# An antibody Fv against a Gemella DUF302 protein

The starting design is an antibody Fv that sits on a largely helical face of its target, a DUF302 domain-containing protein from Gemella. All structures and binding outcomes here are computed predictions, not measurements.

Target: MEKYLINDEFVNVKSRIEEYLEKNNIHQFLNINQGEYAKNVDLELEDIQYVIFGNPKVGTLLMQDDLYLSFNLPLKLLLIKREDKTEVLYEKPTSWLKEDHSDRIKEILPKMDNLYLDIIKHLEA

Starting design: VH: QVQLVESGGGLVQPGGSLRLSCAASGFTIRDDAMSWVRQAPGKGLEWVSAITQYSDITYYADSVKGRFTISRDNSKNTLYLQMNSLRAEDTAVYYCARVLMNFFELQGMDVWGQGTLVTVSS VL: QSALTQPASVSGSPGQSITISCTGTSSEVDDYSDVSWYQQHPGKAPKLMIYGDDERPSGVSNRFSGSKSGNTASLTISGLQAGDEADYYCSSFNLLKDLTVFGTGTKVEIK

Computed backbone of the complex, before any changes:
């Protein structure tokens, strides 16, 4: 699990991720705010947001070669509010690699690692 | 608005070196993937190199790999192409271009500069 | 690095439609690659006409349309006008090889 502390407010980090996804033609499937769910039952929890995103073309290529990657896909970021900063977490797609994976999977998963790093560097800029 | 202007072309001997610059205005070069494309006189377009936004992952055509280096200086809003070990077949007009991304794919080049001529000749 | 195959020239009369083909190998042009098309007038920089196989950038006439089937992409110019006389290049990006390849170029002539 990769973890980065971004020196920016939770709402700004969320917005900057959404801008990145839109600019790069990346589909955002779902947003899940665990903090809001806690408030709905009168409990306290830090703001925690899942941002679930991907590209159906690339995801289909991977799942055609290994259907069990459907457990790991679509890609996701977890945002956690930390006072005036934001933690951003993700699991590296290359951690899903197996020795018997196709050349296509072995080529694509590292590119997905790089996509995450590109997002993090956008947020640190 | 959005504009790219190449410079640094000229006459150079085989085996020589040259650095091309591409000054961007109307947008922040850090935020976009960028590319170099060349065109030999009277010939078609040939892709040369690309660099991704933010993470600066670089790609090269086989014909230039190991000899050319793409880079950028975000503080000057400028893209560079360092060309070493130049050959006669590198003679071309060199264009810089802004790249449209689709996920992590280079989808097309939507903004082009006017080009700068590099001539490699004895 | 190979070039995508285009006809050397295509001609048409004013008002007619023409189609330019762009053919690659399965690793260059397939259902998963993205093809773009560029127009280049003499002495000018190329201009993006189509990207993502069939998308038009803002400011490009709807007389230009793109398609892709199998290993062949096509650019269609309808309502042919004198200003369409130019060289046209296709280009594809290959996800697995991280390479962009241009086509050989097609000269469009108005007769």
């Amino acid at each position: 699990m990769e973890k980065y502390l971004i020196n920016d407010e939770f709402v700004n980090v969320k917005s900057r991720i959404e801008e990145y996804l839109e600019k790069n033609n990346i589909h955002q499937f779902l947003n899940i705010n665990q903090g809001e769910y806690a408030k709905n039952v009168d409990l306290e929890l830090e703001d925690i947001q899942y941002v679930i995103f991907g590209n159906p073309k690339v995801g289909t290529l991977l799942m055609q070669d290994d259907l069990y990657l459907s457990f790991n896909l679509p890609l996701k970021l977890l945002l956690i509010k930390r006072e005036d900063k934001t933690e951003v977490l993700y699991e590296k797609p290359t951690s899903w690699l197996k020795e018997d994976h196709s050349d296509r999977i072995k080529e694509i998963l590292p590119k997905m690692d790089n996509l995450y790093l590109d997002i993090i560097k956008h947020l640190e800029a | 608005q959005v504009q790219l202007v190449e410079s640094g072309g000229g006459l150079v001997q085989p085996g020589g070196s040259l650095r091309l610059s591409c000054a961007a205005s109307g947008f922040t070069i850090r935020d976009d993937a960028m590319s170099w494309v060349r065109q030999a006189p009277g010939k078609g377009l040939e892709w040369v190199s690309a660099i991704t936004q933010y993470s600066d992952i670089t790609y090269y055509a086989d014909s230039v790999k190991g000899r050319f280096t793409i880079s950028r200086d975000n503080s000057k809003n400028t893209l560079y192409l360092q060309m070493n070990s130049l050959r006669a077949e590198d003679t071309a007009v060199y264009y810089c271009a802004r790249v449209l991304m689709n996920f992590f794919e280079l989808q097309g080049m939507d903004v082009w500069g006017q080009g700068t001529l590099v001539t490699v000749s004895s | 690095q190979s070039a995508l195959t285009q006809p050397a020239s295509v001609s048409g009369s004013p008002g007619q439609s023409i189609t330019i083909s762009c053919t690659g190998t399965s690793s260059e042009v397939d259902d998963y690659s993205d093809v773009s098309w560029y127009q280049q007038h003499p002495g000018k920089a190329p201009k993006l006409m189509i990207y993502g196989d069939d998308e038009r950038p803002s400011g490009v006439s709807n007389r230009f349309s793109g398609s892709k089937s199998g290993n062949t992409a096509s650019l269609t110019i309808s309502g042919l006008q004198a200003g369409d006389e130019a060289d046209y290049y296709c280009s594809s990006f290959n996800l697995l090889k991280d390479l962009t390849v241009f086509g050989t170029g097609t000269k469009v002539e108005i007769k």

Numbering runs sequentially along each chain, not by an antibody scheme. Binder residues are marked heavy or light, and all others belong to the target.

At the centre, heavy Phe103 of CDR-H3 reaches into a mostly hydrophobic pocket lined by target Ile26, Gly54, Asn55, Val58, Leu75, Met112 and Leu115, and forms a main-chain hydrogen bond with Asn24. On one side, CDR-H2 lies around target Asp118 and CDR-H1 meets Lys23. On the other, the light-chain loops face Lys57 and the helix carrying Arg104, Glu107, Ile108 and Lys111.

## CDR-H3 and CDR-H2

What heavy F104I/Q107W does, basically, is boost predicted binding. Heavy Phe104 in CDR-H3 rests against target Lys111 and Met112, and the smaller isoleucine keeps Lys111 while trading Met112 for Leu115. Heavy Gln107 has no lasting partner, whereas tryptophan lays its ring against target Asn25, which also gains a hydrogen bond from the heavy Met101 backbone. Heavy Gln53 loses its hydrogen bond to Asp118. Better coverage of Asn25 or an easier fit beside the pocket could explain the gain, but the swaps cannot be judged separately. This mutant becomes the working design.

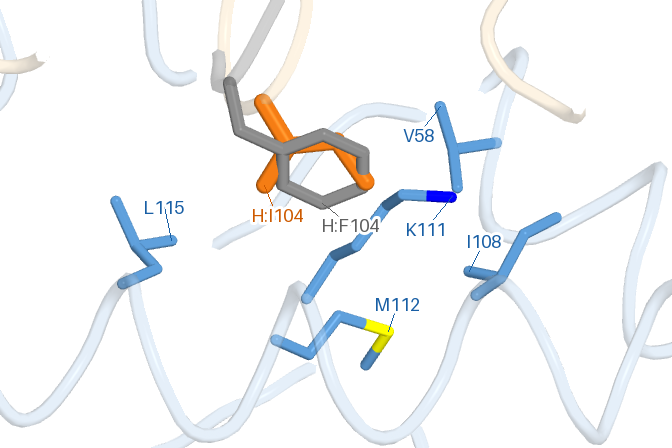
Heavy F104I is shown with the old side chain in gray, the new one in orange, and target residues including Lys111, Met112 and Leu115 in blue. Each close-up shows one of several predicted models, with close polar atoms joined by dashes; the description keeps to bonds found in a majority of the models.

Predicted binding after heavy Q53Y is weaker. This CDR-H2 glutamine hydrogen-bonds to target Asn24, and tyrosine does the same while also pressing against Asn24 and Asp118. The contacts do not explain the loss, though a rigid ring may suit this polar spot poorly. Glutamine stays.

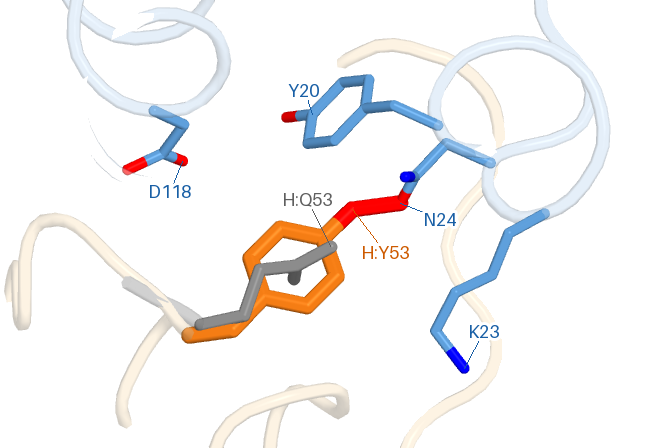
Heavy Q53Y is shown beside target Tyr20, Lys23, Asn24 and Asp118.

## CDR-L3 and the rim of the site

Heavy D31Y/E105D with light L95I/D98Q in the binder weakens modelled binding to the target. In CDR-L3, light Leu95 touches target Ile108 and Lys111 and hydrogen-bonds to the lysine through its backbone, whereas isoleucine retains only Ile108. Light Gln98 replaces a salt bridge to Lys111 with a neutral hydrogen bond and some packing. Heavy Asp105 now pairs with that lysine, where the glutamate only grazed Val58, and heavy Ile104 gains Met112. Heavy position 31 merely brushes Lys23 with either side chain. A looser CDR-L3 hold on Lys111 is a plausible cause, and none of the swaps is kept.

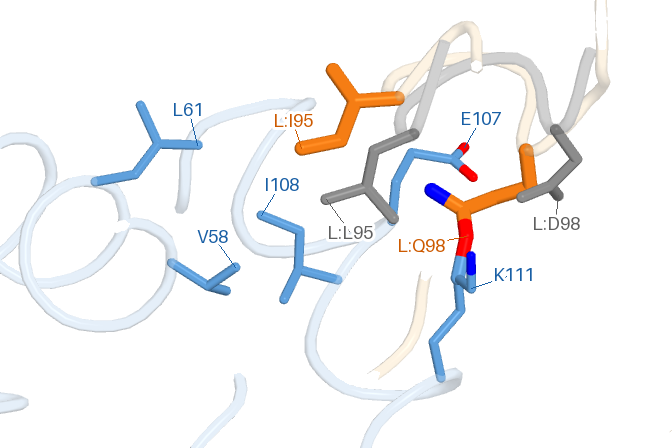
Light L95I/D98Q is shown with target residues including Glu107, Ile108 and Lys111.

For this binder, heavy M34L/I57E with light D30E/L96V helps predicted binding. In CDR-L1, light Asp30 makes no stable contact, but the longer glutamate forms a salt bridge with target Arg104 and lies against Leu61. In CDR-H2, heavy Glu57 turns a nonpolar contact with Asn114 into a hydrogen bond. Light Val96 keeps Arg104 but gives up the leucine's reach to Glu107 and Ile108, and heavy position 34 stays off the target.

Elsewhere, heavy Asn102 settles against Asn25, heavy Ser55 and light Tyr32 lose some contact, and light Asp98 comes near the similarly charged Glu107. The new polar pairings may outweigh these costs, although no single swap can take the credit. This mutant is the new working design.

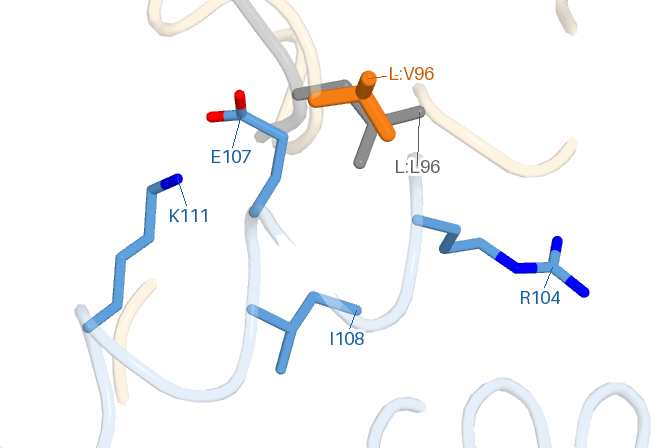
Light L96V is shown against target Arg104, Glu107, Ile108 and Lys111.

## The heavy loops around target Asn25 and Asn114

The binder is changed by heavy N102P with light D31K. What follows for predicted binding is severe impairment. Proline touches target Asn25 as the asparagine does, but it removes a backbone NH and restricts the loop just before heavy Phe103. Light Asp31 skims Arg104, while lysine makes no steady contact and could be repelled by it. Heavy Tyr54 also slides from Lys121 and His122 toward Asn114 and Leu115. Loop strain, charge reversal or both may be responsible, and the mutant is dropped.

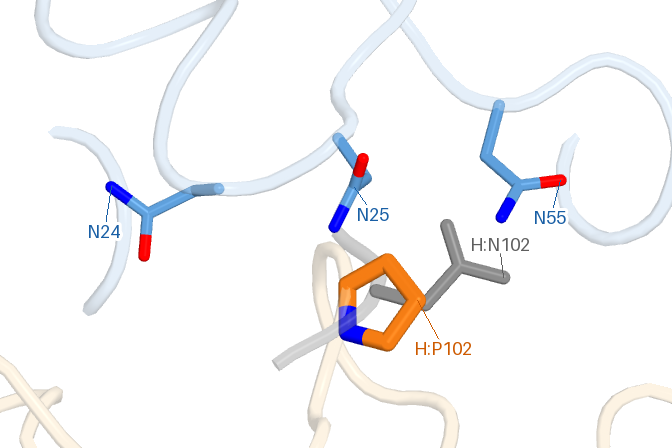
Heavy N102P is shown near target Asn24, Asn25 and Asn55.

Should heavy E57D/Y59Q be made, recognition of the target is expected to continue about unaltered. The shorter acid at heavy position 57 exchanges its hydrogen bond to target Asn114 for a salt bridge to Lys111, perhaps an even trade. Heavy position 59 only grazes Lys111 either way. Heavy Tyr54 slides just as in the previous mutant, which suggests that this movement alone does not account for that loss. The working design is unchanged.

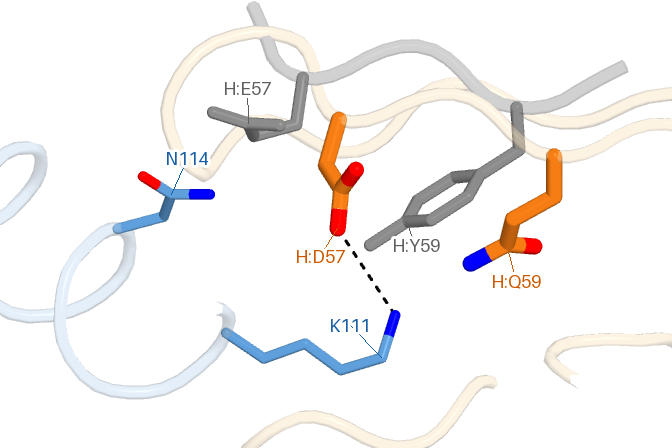
Heavy E57D/Y59Q is shown with target Lys111 and Asn114.

What heavy Q53E/N102F/F103E with light D34S does is sharply reduce predicted binding. Heavy Glu103 keeps the main-chain bond to target Asn24 and adds a hydrogen bond to the Asn55 backbone, but it loses the ring's contacts with Ile26, Gly54, Val58, Leu75 and Met112. Heavy Glu53 gives up Asn24 and brings a negative charge beside Asp118. Heavy Phe102 still touches Asn25, though heavy Trp107 no longer does, and light Ser34 comes just within reach of Lys57. A charge in a greasy pocket and an acid facing an acid are both likely penalties. These swaps are discarded.

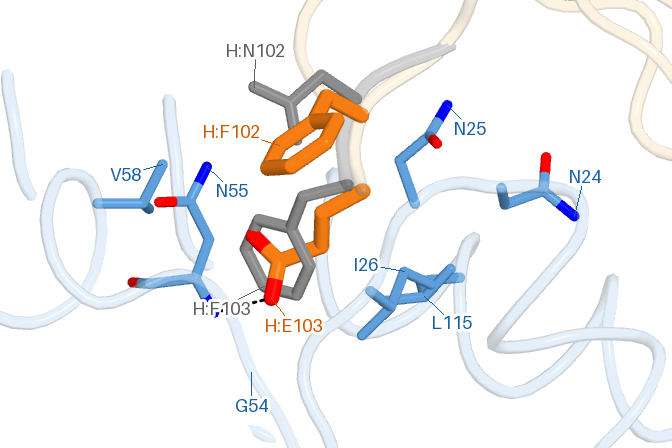
Heavy N102F/F103E is shown among target residues including Asn25, Ile26, Asn55 and Leu115.

## Along the target helix from Arg104 to Asn114

Binding after light L95F is predicted to be weaker. Phenylalanine retains the leucine's contact with target Ile108 and its backbone hydrogen bond to Lys111, and it reaches Leu61, but it no longer lies along the lysine. Heavy Ile104 gains Val58 and Ile108. The earlier isoleucine at light position 95 also loses packing against Lys111, so the shape of leucine may matter more than added bulk. Leucine stays.

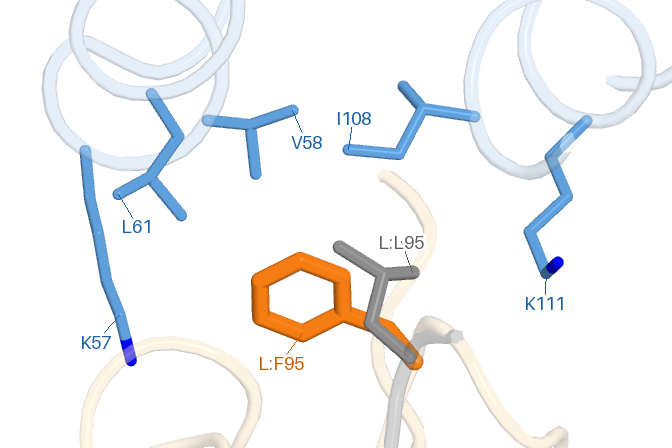
Light L95F is shown with target residues including Leu61, Ile108 and Lys111.

Light D31Q/V96H in the binder weakens computed binding to the target. Light Gln31 loses the aspartate's faint contact with target Arg104, and light His96 leans on Glu107 where valine leans on Arg104. Light Glu30 also leaves Leu61. Gains elsewhere, including a salt bridge from light Asp34 to Lys57, do not compensate. Both swaps withdraw from Arg104, which may explain the result, and neither is carried forward.

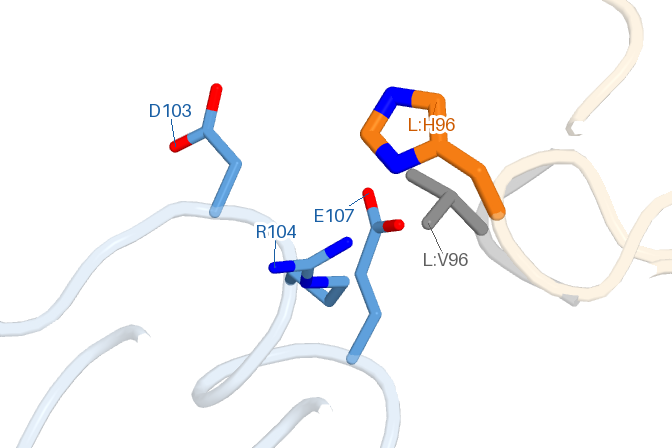
Light V96H is shown beside target Asp103, Arg104 and Glu107.

For this binder, heavy E57T is roughly binding-neutral in the prediction. Threonine hydrogen-bonds to target Asn114 as glutamate does, and heavy Ile104 picks up Met112. This position seems to accept a polar side chain with or without a charge. The working design keeps glutamate.

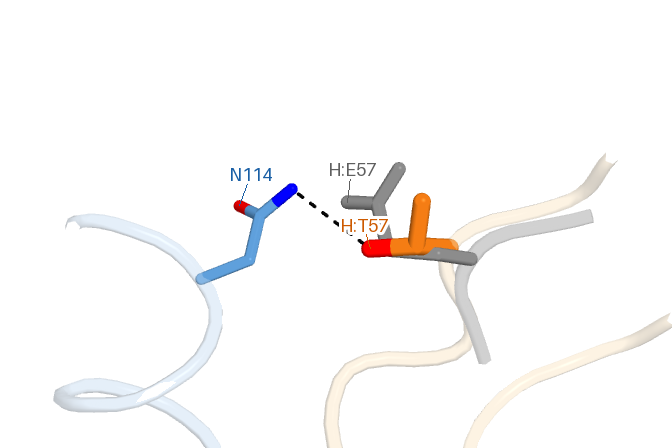
Heavy E57T is shown next to target Asn114.

The binder is changed by light D98N. What follows for predicted binding is enhancement. Light Asp98 forms a salt bridge with target Lys111 but sits close to the negative Glu107. Asparagine is nearly the same size, carries no charge, and can both donate and accept hydrogen bonds, so it bonds to both residues. Relief of the repulsion probably outweighs the lost salt bridge. Across the site, heavy Gln53 meets Asp118 and heavy Tyr54 again shifts toward Asn114 and Leu115.

The earlier glutamine at light position 98 also removes the charge, but it makes no bond to Glu107 and comes with other swaps. The asparagine mutant becomes the working design.

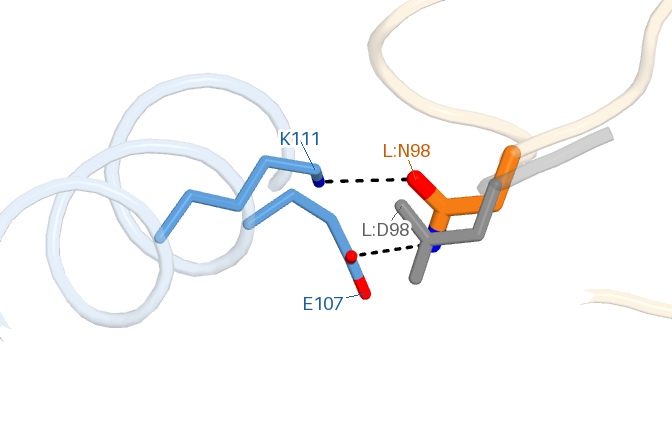
Light D98N is shown with target Glu107 and Lys111.

## The hydrophobic pocket and its edge

Should heavy Q53F/F103Y with light D31E/Y32F be made, recognition of the target is predicted to deteriorate greatly. Heavy Tyr103 keeps all the pocket contacts of phenylalanine but brings a hydroxyl that finds no hydrogen-bond partner on the target. Heavy Phe53 rests against Tyr20, Asn24 and Asp118 without the glutamine's hydrogen bond. Light Glu31 loses the salt bridge that aspartate now makes with Arg104, while light Phe32 preserves the backbone bond to Lys57. The buried hydroxyl and the lost polar links could each contribute. The mutant is set aside.

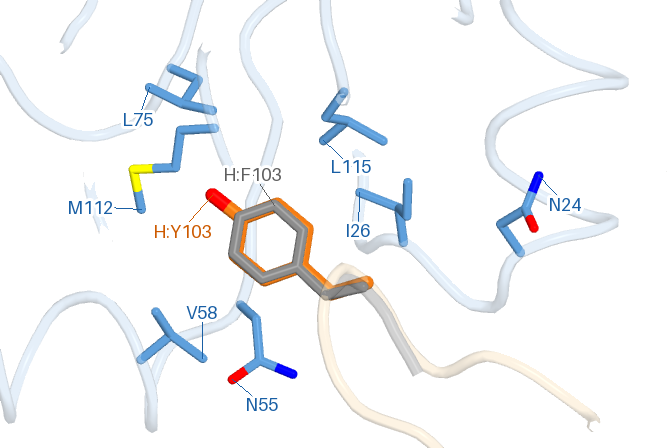
Heavy F103Y is shown among target residues including Ile26, Val58, Leu75, Met112 and Leu115.

What heavy F103V does is cut modelled binding steeply. Phenylalanine fills the pocket, whereas valine lies against target Asn114, Leu115 and Asp118 in an altered pose and loses the main-chain bond to Asn24. Heavy Asn102 takes up contact with Asn24, and heavy Gln53 and heavy Tyr54 lose contacts along the helix. This swap isolates the position, and it suggests that a small hydrophobic side chain cannot anchor the loop. Phenylalanine stays.

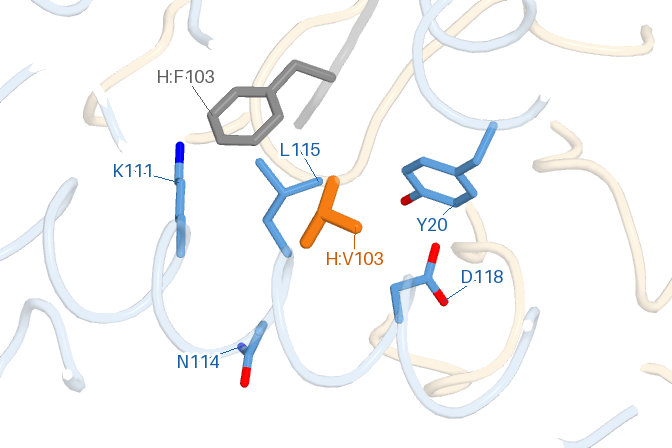
Heavy F103V is shown with the old binder laid onto the new pose, near target residues including Asn114, Leu115 and Asp118.

Predicted binding after heavy I104M is much weaker. Isoleucine here touches target Lys111, and the longer methionine adds Val58 and Ile108. Farther away, however, heavy Asp31 and heavy Asp32 lose their hydrogen bond and salt bridge to Lys23, and heavy Gln53 leaves Asp118. Methionine may reseat the Fv, gaining local contact at the expense of CDR-H1. Isoleucine stays.

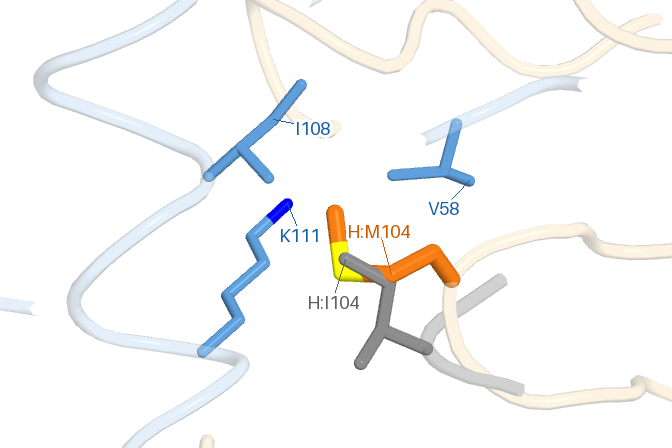
Heavy I104M is shown against target Val58, Ile108 and Lys111.

## The whole interface

The best design overall carries heavy M34L/I57E/F104I/Q107W and light D30E/L96V/D98N. Its predicted binding is far better than that of the starting design, and its interface is modelled with confidence.

Final design: VH: QVQLVESGGGLVQPGGSLRLSCAASGFTIRDDALSWVRQAPGKGLEWVSAITQYSDETYYADSVKGRFTISRDNSKNTLYLQMNSLRAEDTAVYYCARVLMNFIELWGMDVWGQGTLVTVSS VL: QSALTQPASVSGSPGQSITISCTGTSSEVEDYSDVSWYQQHPGKAPKLMIYGDDERPSGVSNRFSGSKSGNTASLTISGLQAGDEADYYCSSFNLVKNLTVFGTGTKVEIK

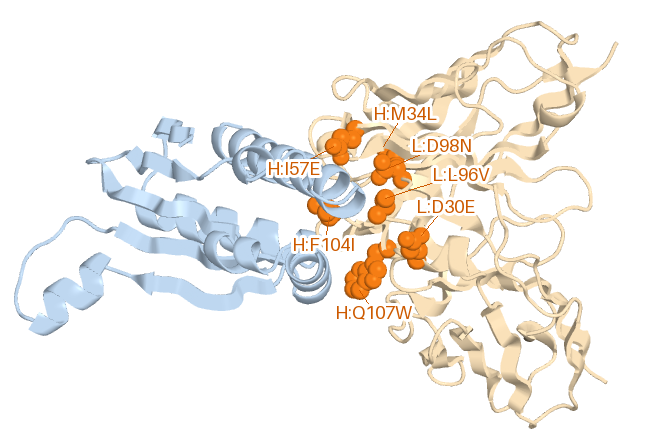
The final complex is shown with the target in pale blue, the binder in pale orange, and side chains that differ from the start as orange spheres.

Above all, the predictions favor phenylalanine at heavy position 103, filling the target's hydrophobic pocket with its backbone bonded to Asn24. Around it they favor heavy Ile104 against Lys111, and heavy Asn102 and heavy Trp107 against Asn25.

At the rim, they favor side chains matched to the target's polar groups: heavy Gln53 at Asn24, a polar residue at heavy position 57 near Asn114, and neutral light Asn98 between Glu107 and Lys111, with light Leu95 lying on Ile108 and Lys111. The best design also pairs acids with the target's bases, placing heavy Asp32 at Lys23, heavy Glu105 at Lys57 and light Asp31 at Arg104.

Single swaps argue against valine at heavy 103, methionine at heavy 104, tyrosine at heavy 53 and phenylalanine at light 95. Combined swaps argue, less directly, against a charge or hydroxyl in the pocket, proline at heavy 102 and replacing light Asp31. On this target, the predictions reward matched shape and polarity more reliably than extra contact.